The target is a phage portal protein from Enterobacteriaceae, or possibly one domain of it. Its binding site combines a largely hydrophobic strand surface with neighbouring helices and a basic loop, and the binder is a 65-residue protein with two helices.

Target sequence: MGKHVEREFRLWADSPNCDASRMCTFGQLQSLVQISALTSGDIFAALPVIKRKGVIYDLCVYLIEGDRVCNPEDRFIPNLYGGVEVGEFSEPVAYWVAKHHPAGTSGFVTRKWERIPAYGSKTGRRNILHVMQDLKGLGNAVAFLSLLL

Starting binder sequence: MSLRELLRKIYRIFMDFIRENIEDYVFEKTGSKELGEEAAREFKGISEKWEEEEVEKALKRLRSR

Predicted complex (target, then binder):
Amino acid sequence: MGKHVEREFRLWADSPNCDASRMCTFGQLQSLVQISALTSGDIFAALPVIKRKGVIYDLCVYLIEGDRVCNPEDRFIPNLYGGVEVGEFSEPVAYWVAKHHPAGTSGFVTRKWERIPAYGSKTGRRNILHVMQDLKGLGNAVAFLSLLL
Amino acid sequence: MSLRELLRKIYRIFMDFIRENIEDYVFEKTGSKELGEEAAREFKGISEKWEEEEVEKALKRLRSR
Repeated sequence: MGKHVEREFRLWADSPNCDASRMCTFGQLQSLVQISALTSGDIFAALPVIKRKGVIYDLCVYLIEGDRVCNPEDRFIPNLYGGVEVGEFSEPVAYWVAKHHPAGTSGFVTRKWERIPAYGSKTGRRNILHVMQDLKGLGNAVAFLSLLL
Repeated sequence: MSLRELLRKIYRIFMDFIRENIEDYVFEKTGSKELGEEAAREFKGISEKWEEEEVEKALKRLRSR
């Protein structure tokens, strides 16, 4: 039983089809999480289900650069810090993720933000994992870069 | 906390998130909570098996920059 699951995982993990962006294998995505958390201060992850022709396993990893989680139009908005909406106790309640469309030579880009609740309403599980180095462990999504070397 | 220990912590945080999503994914595809839990347990075993190698790879990559 364990060998069967490991084989199926390897089929998924060794293909860029495990990446929502179809660029990286799972090992590369995992490495990016570690490196980005340390060098950029944070990184976000979600696991959307994305149906694609000819792909058996449609669970995907979507890594989101920390700078895409930001306030809409870079405005100051109460209780919204670096794209992280916080509640009464500074706990994350939602994340605001910039949607970025590829620009042509004209440079036209439509700037939109999507609000993603931090937790599922029915399960209580995280919709988005925020990986950061936080010296105080405050639980808010404001990343504090710390070089521990 | 050493750099190695920090990388191990980050690895485990990410792998736990993957494990949770695998559990939910298998449950939704099969209708079986037991199969979801079993897949999550097997993934946990795999992630533990790979942990040291992946941490060493990340450590090596950081030290070569």

All structures and effects on binding described here come from computation, not from experiment. Each step makes substitutions in the incumbent, the best binder so far, and is judged against it.

Step 1, Leu7→Gln, is expected to enhance affinity. In the binder's first helix, leucine rests against target Gln34 and Leu38, with a backbone hydrogen bond to Gln34. Glutamine hydrogen-bonds to both Gln30 and Gln34 of the target, and the binder shifts its position. An amide can donate and accept hydrogen bonds, which plausibly suits these polar neighbours. The variant becomes the incumbent.

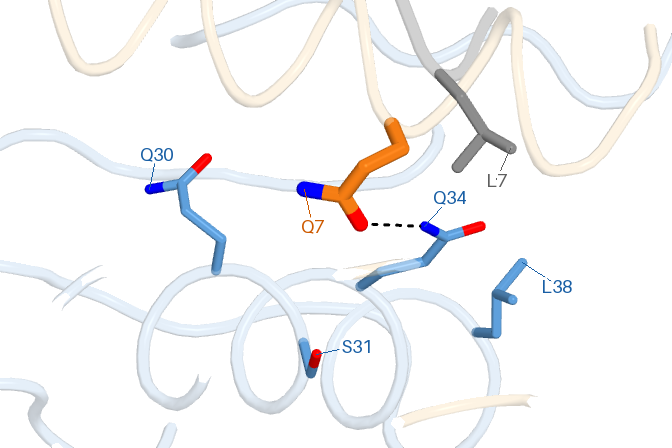
Leu7→Gln, with the old side chain in gray, the new one in orange, and target Gln30, Ser31, Gln34 and Leu38 in blue. In every panel, a dashed line is a polar contact in that particular model; some don't hold up in repeat predictions, and the text doesn't count them.

Step 2, Glu42→Val, brings a large predicted loss. Both side chains reach target Val5 from the second helix, but only glutamate hydrogen-bonds to the backbone of target Gly2. Valine has no polar group to offer there, which may account for some of the cost.

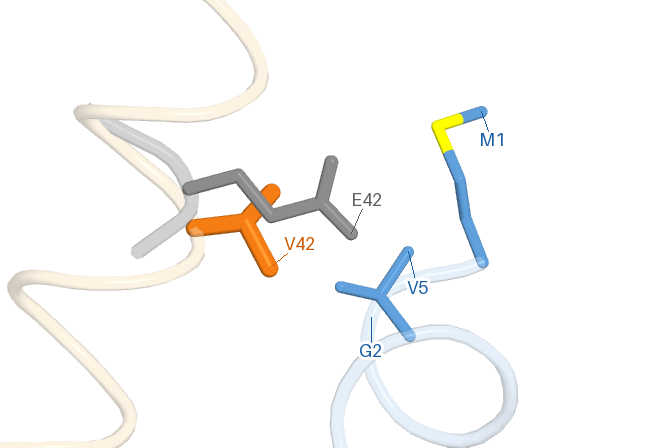
Glu42→Val beside target Met1, Gly2 and Val5.

Step 3, Ala58→Gly, gives a much poorer predicted binder. This second-helix alanine lies against target Gln30 and has a backbone hydrogen bond with Ser31, whereas glycine only grazes Ser31. Removing the methyl group probably costs both packing and helix stability.

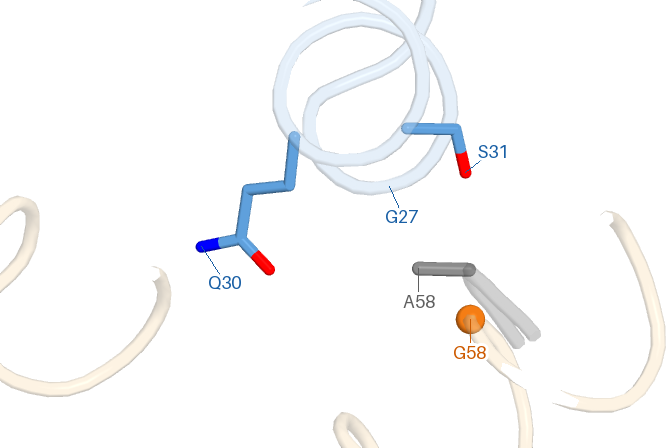
Ala58→Gly with target Gly27, Gln30 and Ser31.

Step 4, Leu6→Phe/Asp16→Asn/Asn21→Ser, is expected to reduce affinity sharply. In the incumbent's first helix, Leu6 contacts target Gln34 and Leu38, and Asp16 just brushes target Arg126. Binder Asn21 touches target Leu47 and hydrogen-bonds to Arg125 and the Arg126 backbone. Serine may be too short to keep those bonds, but the variant cannot be placed reliably, and no single substitution can be blamed.

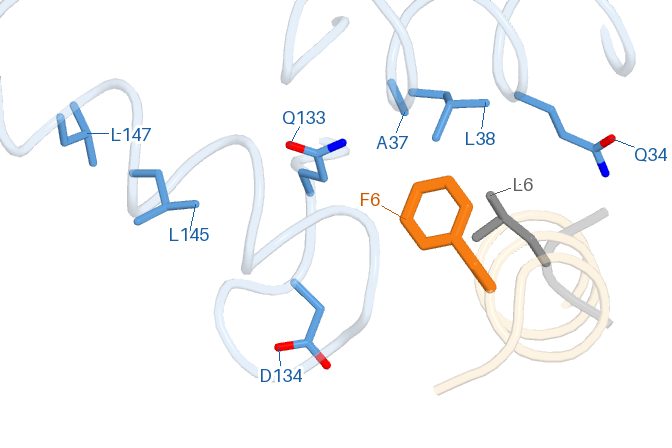
Leu6→Phe among target residues including Gln34, Leu38 and Gln133.

Step 5, Ile13→Val, leaves predicted binding essentially unchanged. Either branched side chain reaches from the first helix to Leu129 on a target strand, so the extra carbon of isoleucine seems dispensable. The incumbent is retained.

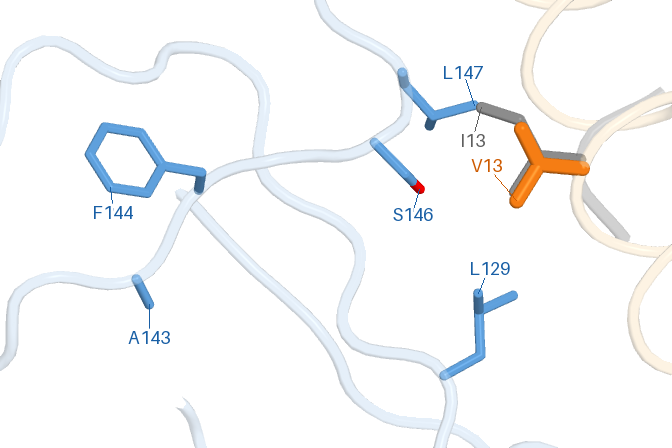
Ile13→Val near target Leu129, Phe144 and Leu147.

Step 6, Met1→Leu/Phe27→Ile/Leu62→Ile, produces a large predicted loss. Binder position 1 has no stable contact before or after. Position 27, in the first helix, loses target Thr123, while position 62, in the second, keeps target Ile35 but gives up Ser31 and Gln34. Isoleucine may have the wrong shape at either place, though the effects are not separated.

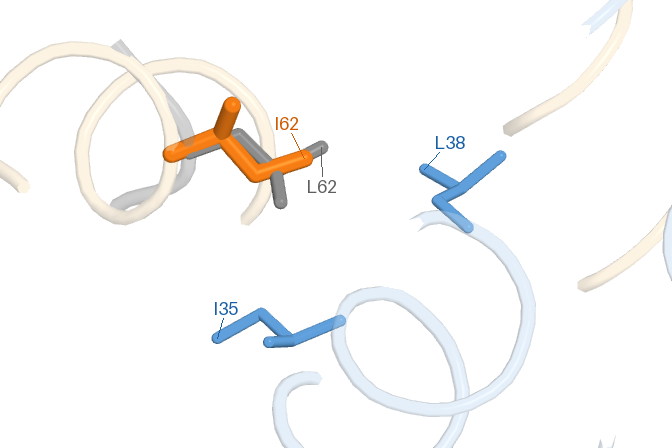
Leu62→Ile near target Ile35 and Leu38, with the old binder superimposed on the new pose.

Step 7, Leu6→Gln/Ile10→Phe/Phe27→Val, yields a far poorer predicted binder. Gln6 scarcely reaches target Gln34 and Leu38, and Val27 loses target Thr123. Phe10 keeps target Gln34 but exchanges Val33 for Ala37 and Val131. Binder Gln7 also loses its hydrogen bonds, so the bulky ring may unsettle this part of the first helix, although the other substitutions could contribute.

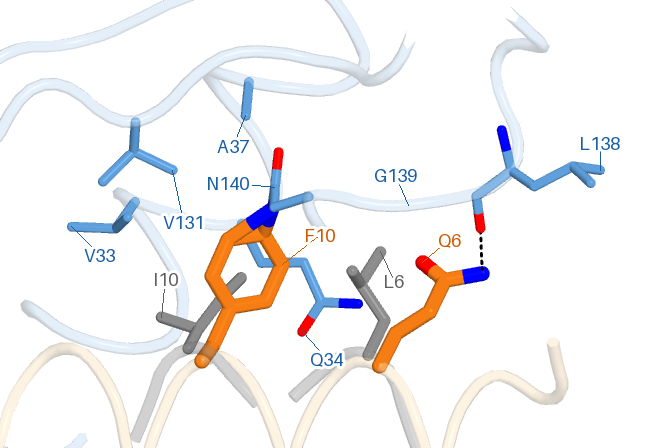
Ile10→Phe and Leu6→Gln with target Val33, Gln34, Ala37 and Val131.

Step 8, Glu54→Asp, is expected to reduce affinity greatly. The shorter acid in the second helix keeps the salt bridge to target Arg10 and no longer lies near the like charge of target Asp14. These local contacts do not explain the loss.

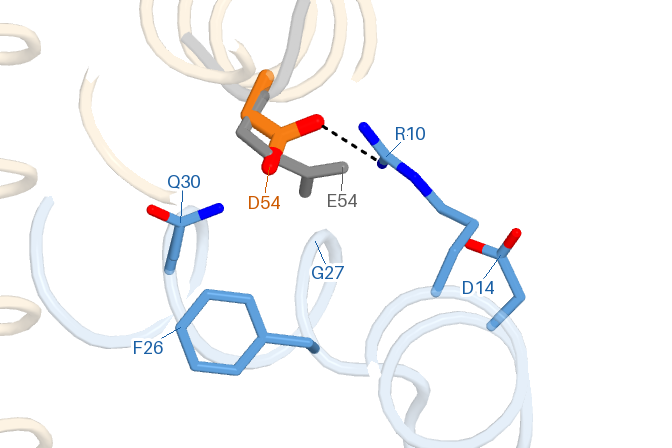
Glu54→Asp with target Arg10, Asp14, Phe26 and Gln30.

Step 9, Trp50→Tyr, makes little difference to predicted affinity and is not kept. Like tryptophan, tyrosine at this second-helix position hydrogen-bonds to target Glu6 and lies against Glu6, Phe9 and Arg10, missing only Ala13. The smaller aromatic apparently does much the same job.

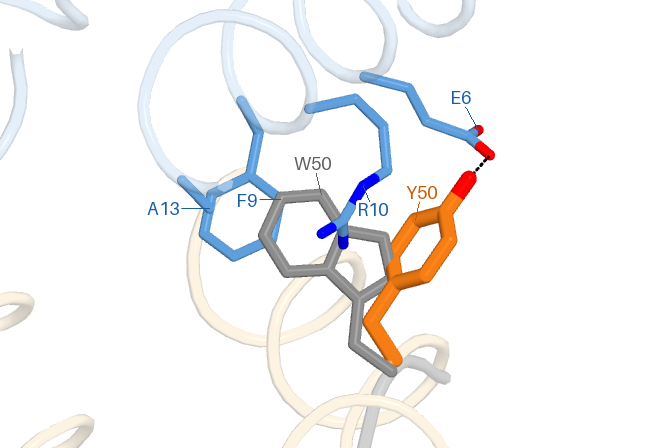
Trp50→Tyr beside target Glu6, Phe9, Arg10 and Ala13.

Step 10, Met1→Leu, carries a large predicted loss. The terminal methionine has no consistent partner, and leucine merely skims target Leu138 and Gly139. Contacts around binder Leu6 and Gln7 rearrange, but no clear cause emerges. Since this substitution is costly alone, the loss in step 6 need not come from the isoleucines.

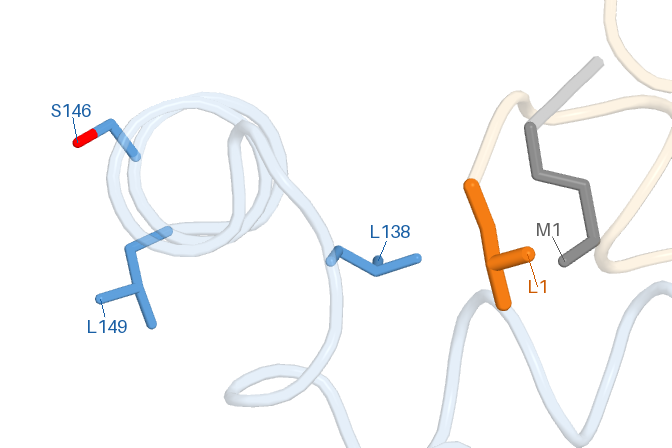
Met1→Leu with target Leu138, Ser146 and Leu149.

Step 11, Met1→Thr/Phe43→Tyr/Leu62→Met, makes a much poorer predicted binder. In the incumbent, Met1 lacks a steady partner, Phe43 in the second helix meets target Phe9, and Leu62 meets target Ser31, Gln34 and Ile35. An added hydroxyl could be awkward in a nonpolar aromatic contact, but the variant has no dependable modelled position, so the cause stays open.

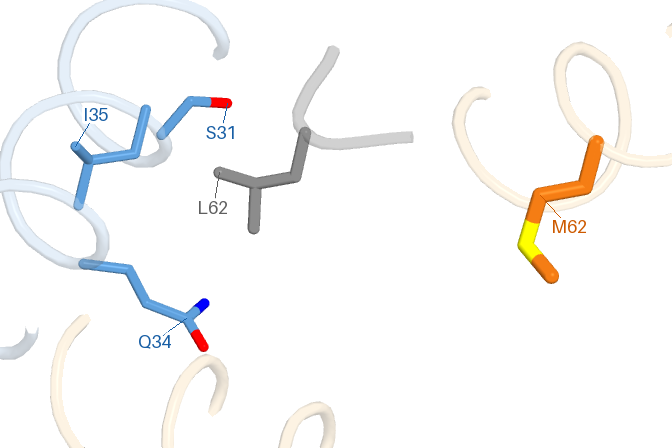
Leu62→Met near target Ser31, Gln34 and Ile35, with the variant superimposed on the earlier design's pose.

Step 12, Met1→Gln/Ala39→Trp/Trp50→Lys, is expected to reduce affinity. Position 1 remains unengaged, and Trp39 in the second helix reaches target Val5 and Glu8, which alanine does not. Lys50, however, loses the whole target patch of Glu6, Phe9, Arg10 and Ala13, and the binder shifts. A flexible cation may be ill suited beside target Phe9 and Arg10, though its effect is not isolated.

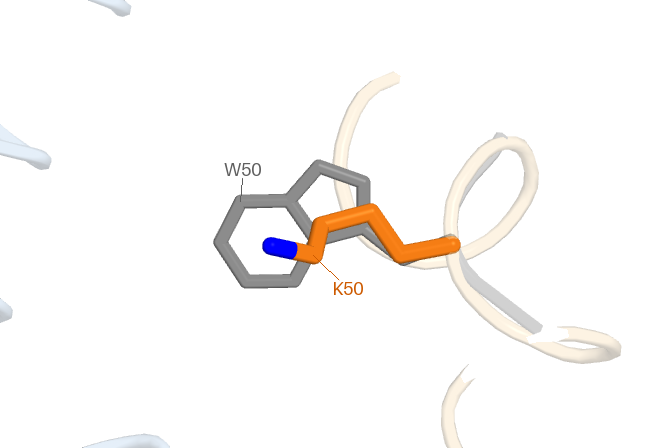
Trp50→Lys, with the old binder superimposed on the new pose and no target residue near enough to draw.

Step 13, Leu6→Asn, is about neutral for predicted binding. Asparagine stays against target Gln34 and trades the Leu38 contact for hydrogen bonds to Gln34 and Gln133. Polar bonding seems to compensate for lost hydrophobic packing, and the incumbent stands.

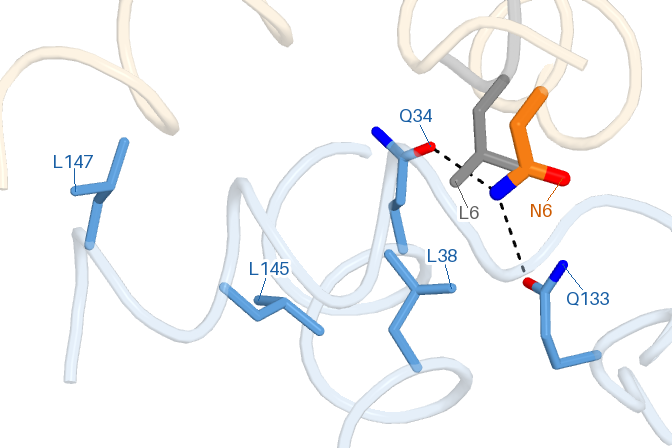
Leu6→Asn with target Gln34, Leu38 and Gln133.

Step 14, Lys9→Met/Phe27→Tyr/Glu42→Val, results in a large predicted loss. In the first helix, Met9 replaces a glancing contact with target Leu149 by packing against Phe144, while Tyr27 loses target Thr123. Val42 again lacks the hydrogen bond to target Gly2, and the binder moves. Step 2 suggests that the valine could be enough to explain the result.

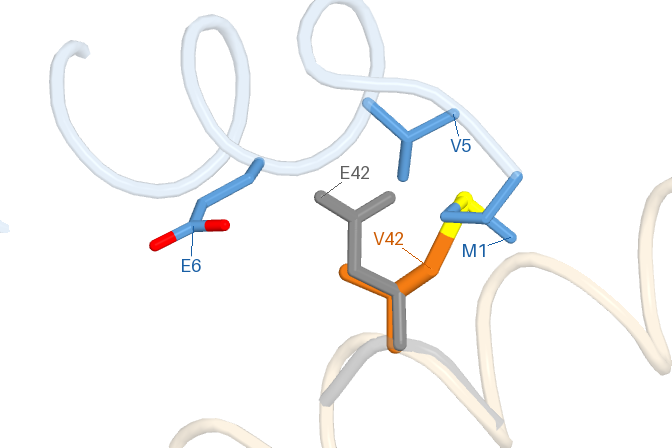
Glu42→Val near target Met1, Val5 and Glu6, with the old binder superimposed on the new pose.

Step 15, Ile13→Val/Asp24→Trp/Trp50→Leu, gives a better predicted binder. Val13 keeps target Leu129. In the first helix, Asp24 has a hydrogen bond to target Thr123 and a salt bridge to Arg125, whereas Trp24 lies against Val49 and Arg125. Leu50 still touches target Glu6 and Phe9, but loses the Glu6 hydrogen bond and the contacts with Arg10 and Ala13. Elsewhere, binder Met15 gains target Phe9, and binder Glu20 hydrogen-bonds to the target's Arg126 backbone.

A broad indole ring may suit a surface made of valine and the flat face of arginine. Ile13→Val is neutral alone, which points toward the other substitutions or their combination without separating them. All three join Gln7 in the new incumbent.

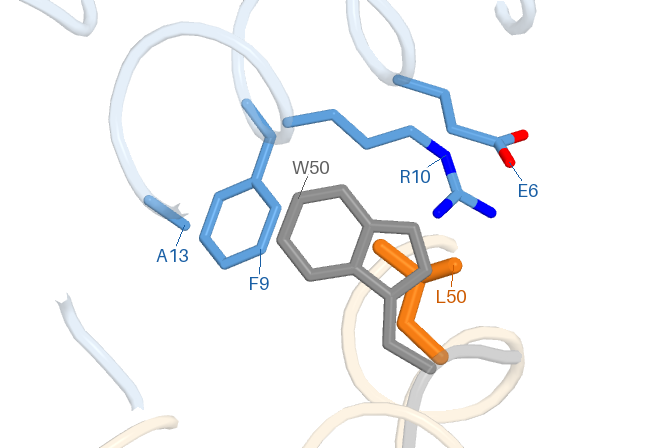
Trp50→Leu beside target Glu6, Phe9, Arg10 and Ala13.

Step 16, Phe14→Leu/Trp24→Asp/Ile46→Ala, brings a predicted loss. Phe14 extends from the first helix into a pocket of target Gln30, Val33, Ala45, Val61, Leu63 and Leu129, while leucine reaches only Phe26. Asp24 regains target Thr123 but loses Val49, and Ala46 in the second helix still touches target Val5 and Glu6. Vacating the hydrophobic pocket is a plausible cause, though not tested alone. The incumbent is unchanged.

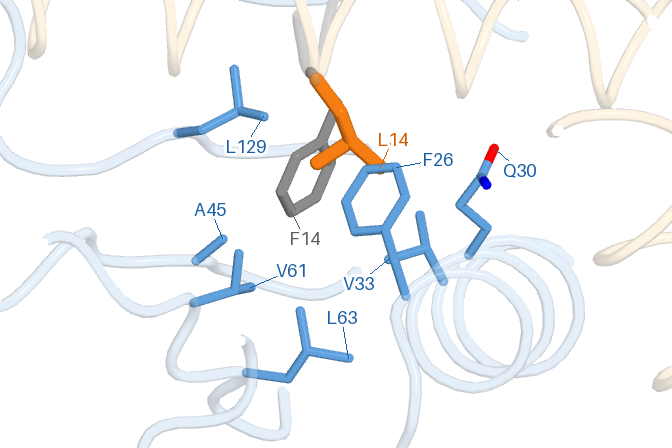
Phe14→Leu with target Phe26, Gln30, Val33, Ala45, Val61, Leu63 and Leu129.

Step 17, Leu62→Phe, has no appreciable effect on expected affinity and is not adopted. Leucine here touches target Ser31 and Ile35, and phenylalanine keeps only Ile35. This hydrophobic contact seems to accommodate a larger side chain without benefiting from it.

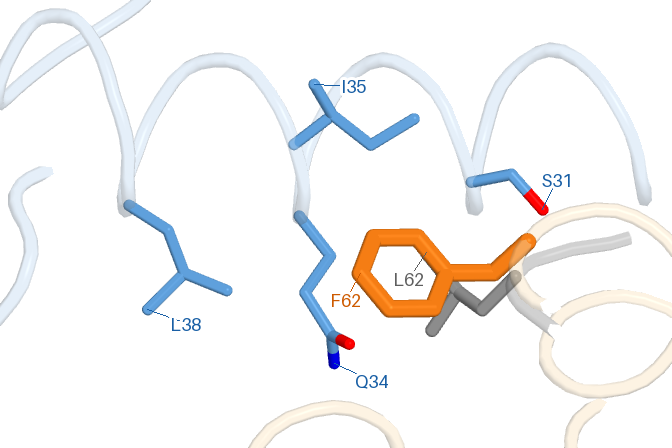
Leu62→Phe near target Ser31, Gln34, Ile35 and Leu38.

The best design is therefore the incumbent from step 15, which carries Leu7→Gln/Ile13→Val/Asp24→Trp/Trp50→Leu and is a far better predicted binder than the starting protein.

Final binder sequence: MSLRELQRKIYRVFMDFIRENIEWYVFEKTGSKELGEEAAREFKGISEKLEEEEVEKALKRLRSR

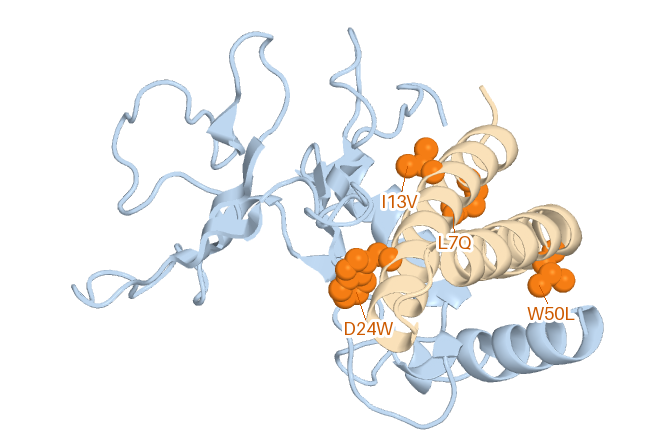
The whole final complex, with the target in pale blue, the binder in pale orange and the side chains that differ from the start as orange spheres.

For this target, the predictions favor a first helix with a hydrophobic centre. Binder Phe14 fills the pocket around target Val33, Val61 and Leu63, flanked by binder Ile10, Phe17 and Ile18, although the last two are never varied. Position 13 accepts valine or isoleucine. Around this centre, the favored design places Gln7 against the target's glutamines, Glu20 and Asn21 along its basic loop, and the rings of Trp24 and Phe27 against target Arg125 and Thr123 respectively. Position 6 accepts leucine or asparagine.

On the second helix, the predictions favor glutamate over valine at 42, glutamate over aspartate at 54, and alanine over glycine at 58. They support an aromatic or aliphatic side chain at 50, joining Phe43 against target Phe9, and leucine or phenylalanine at 62 against target Ile35. They argue against leucine at position 1 and, less certainly because other substitutions accompany them, against lysine at 50, a smaller residue at 14, or replacing Asn21 or Phe27.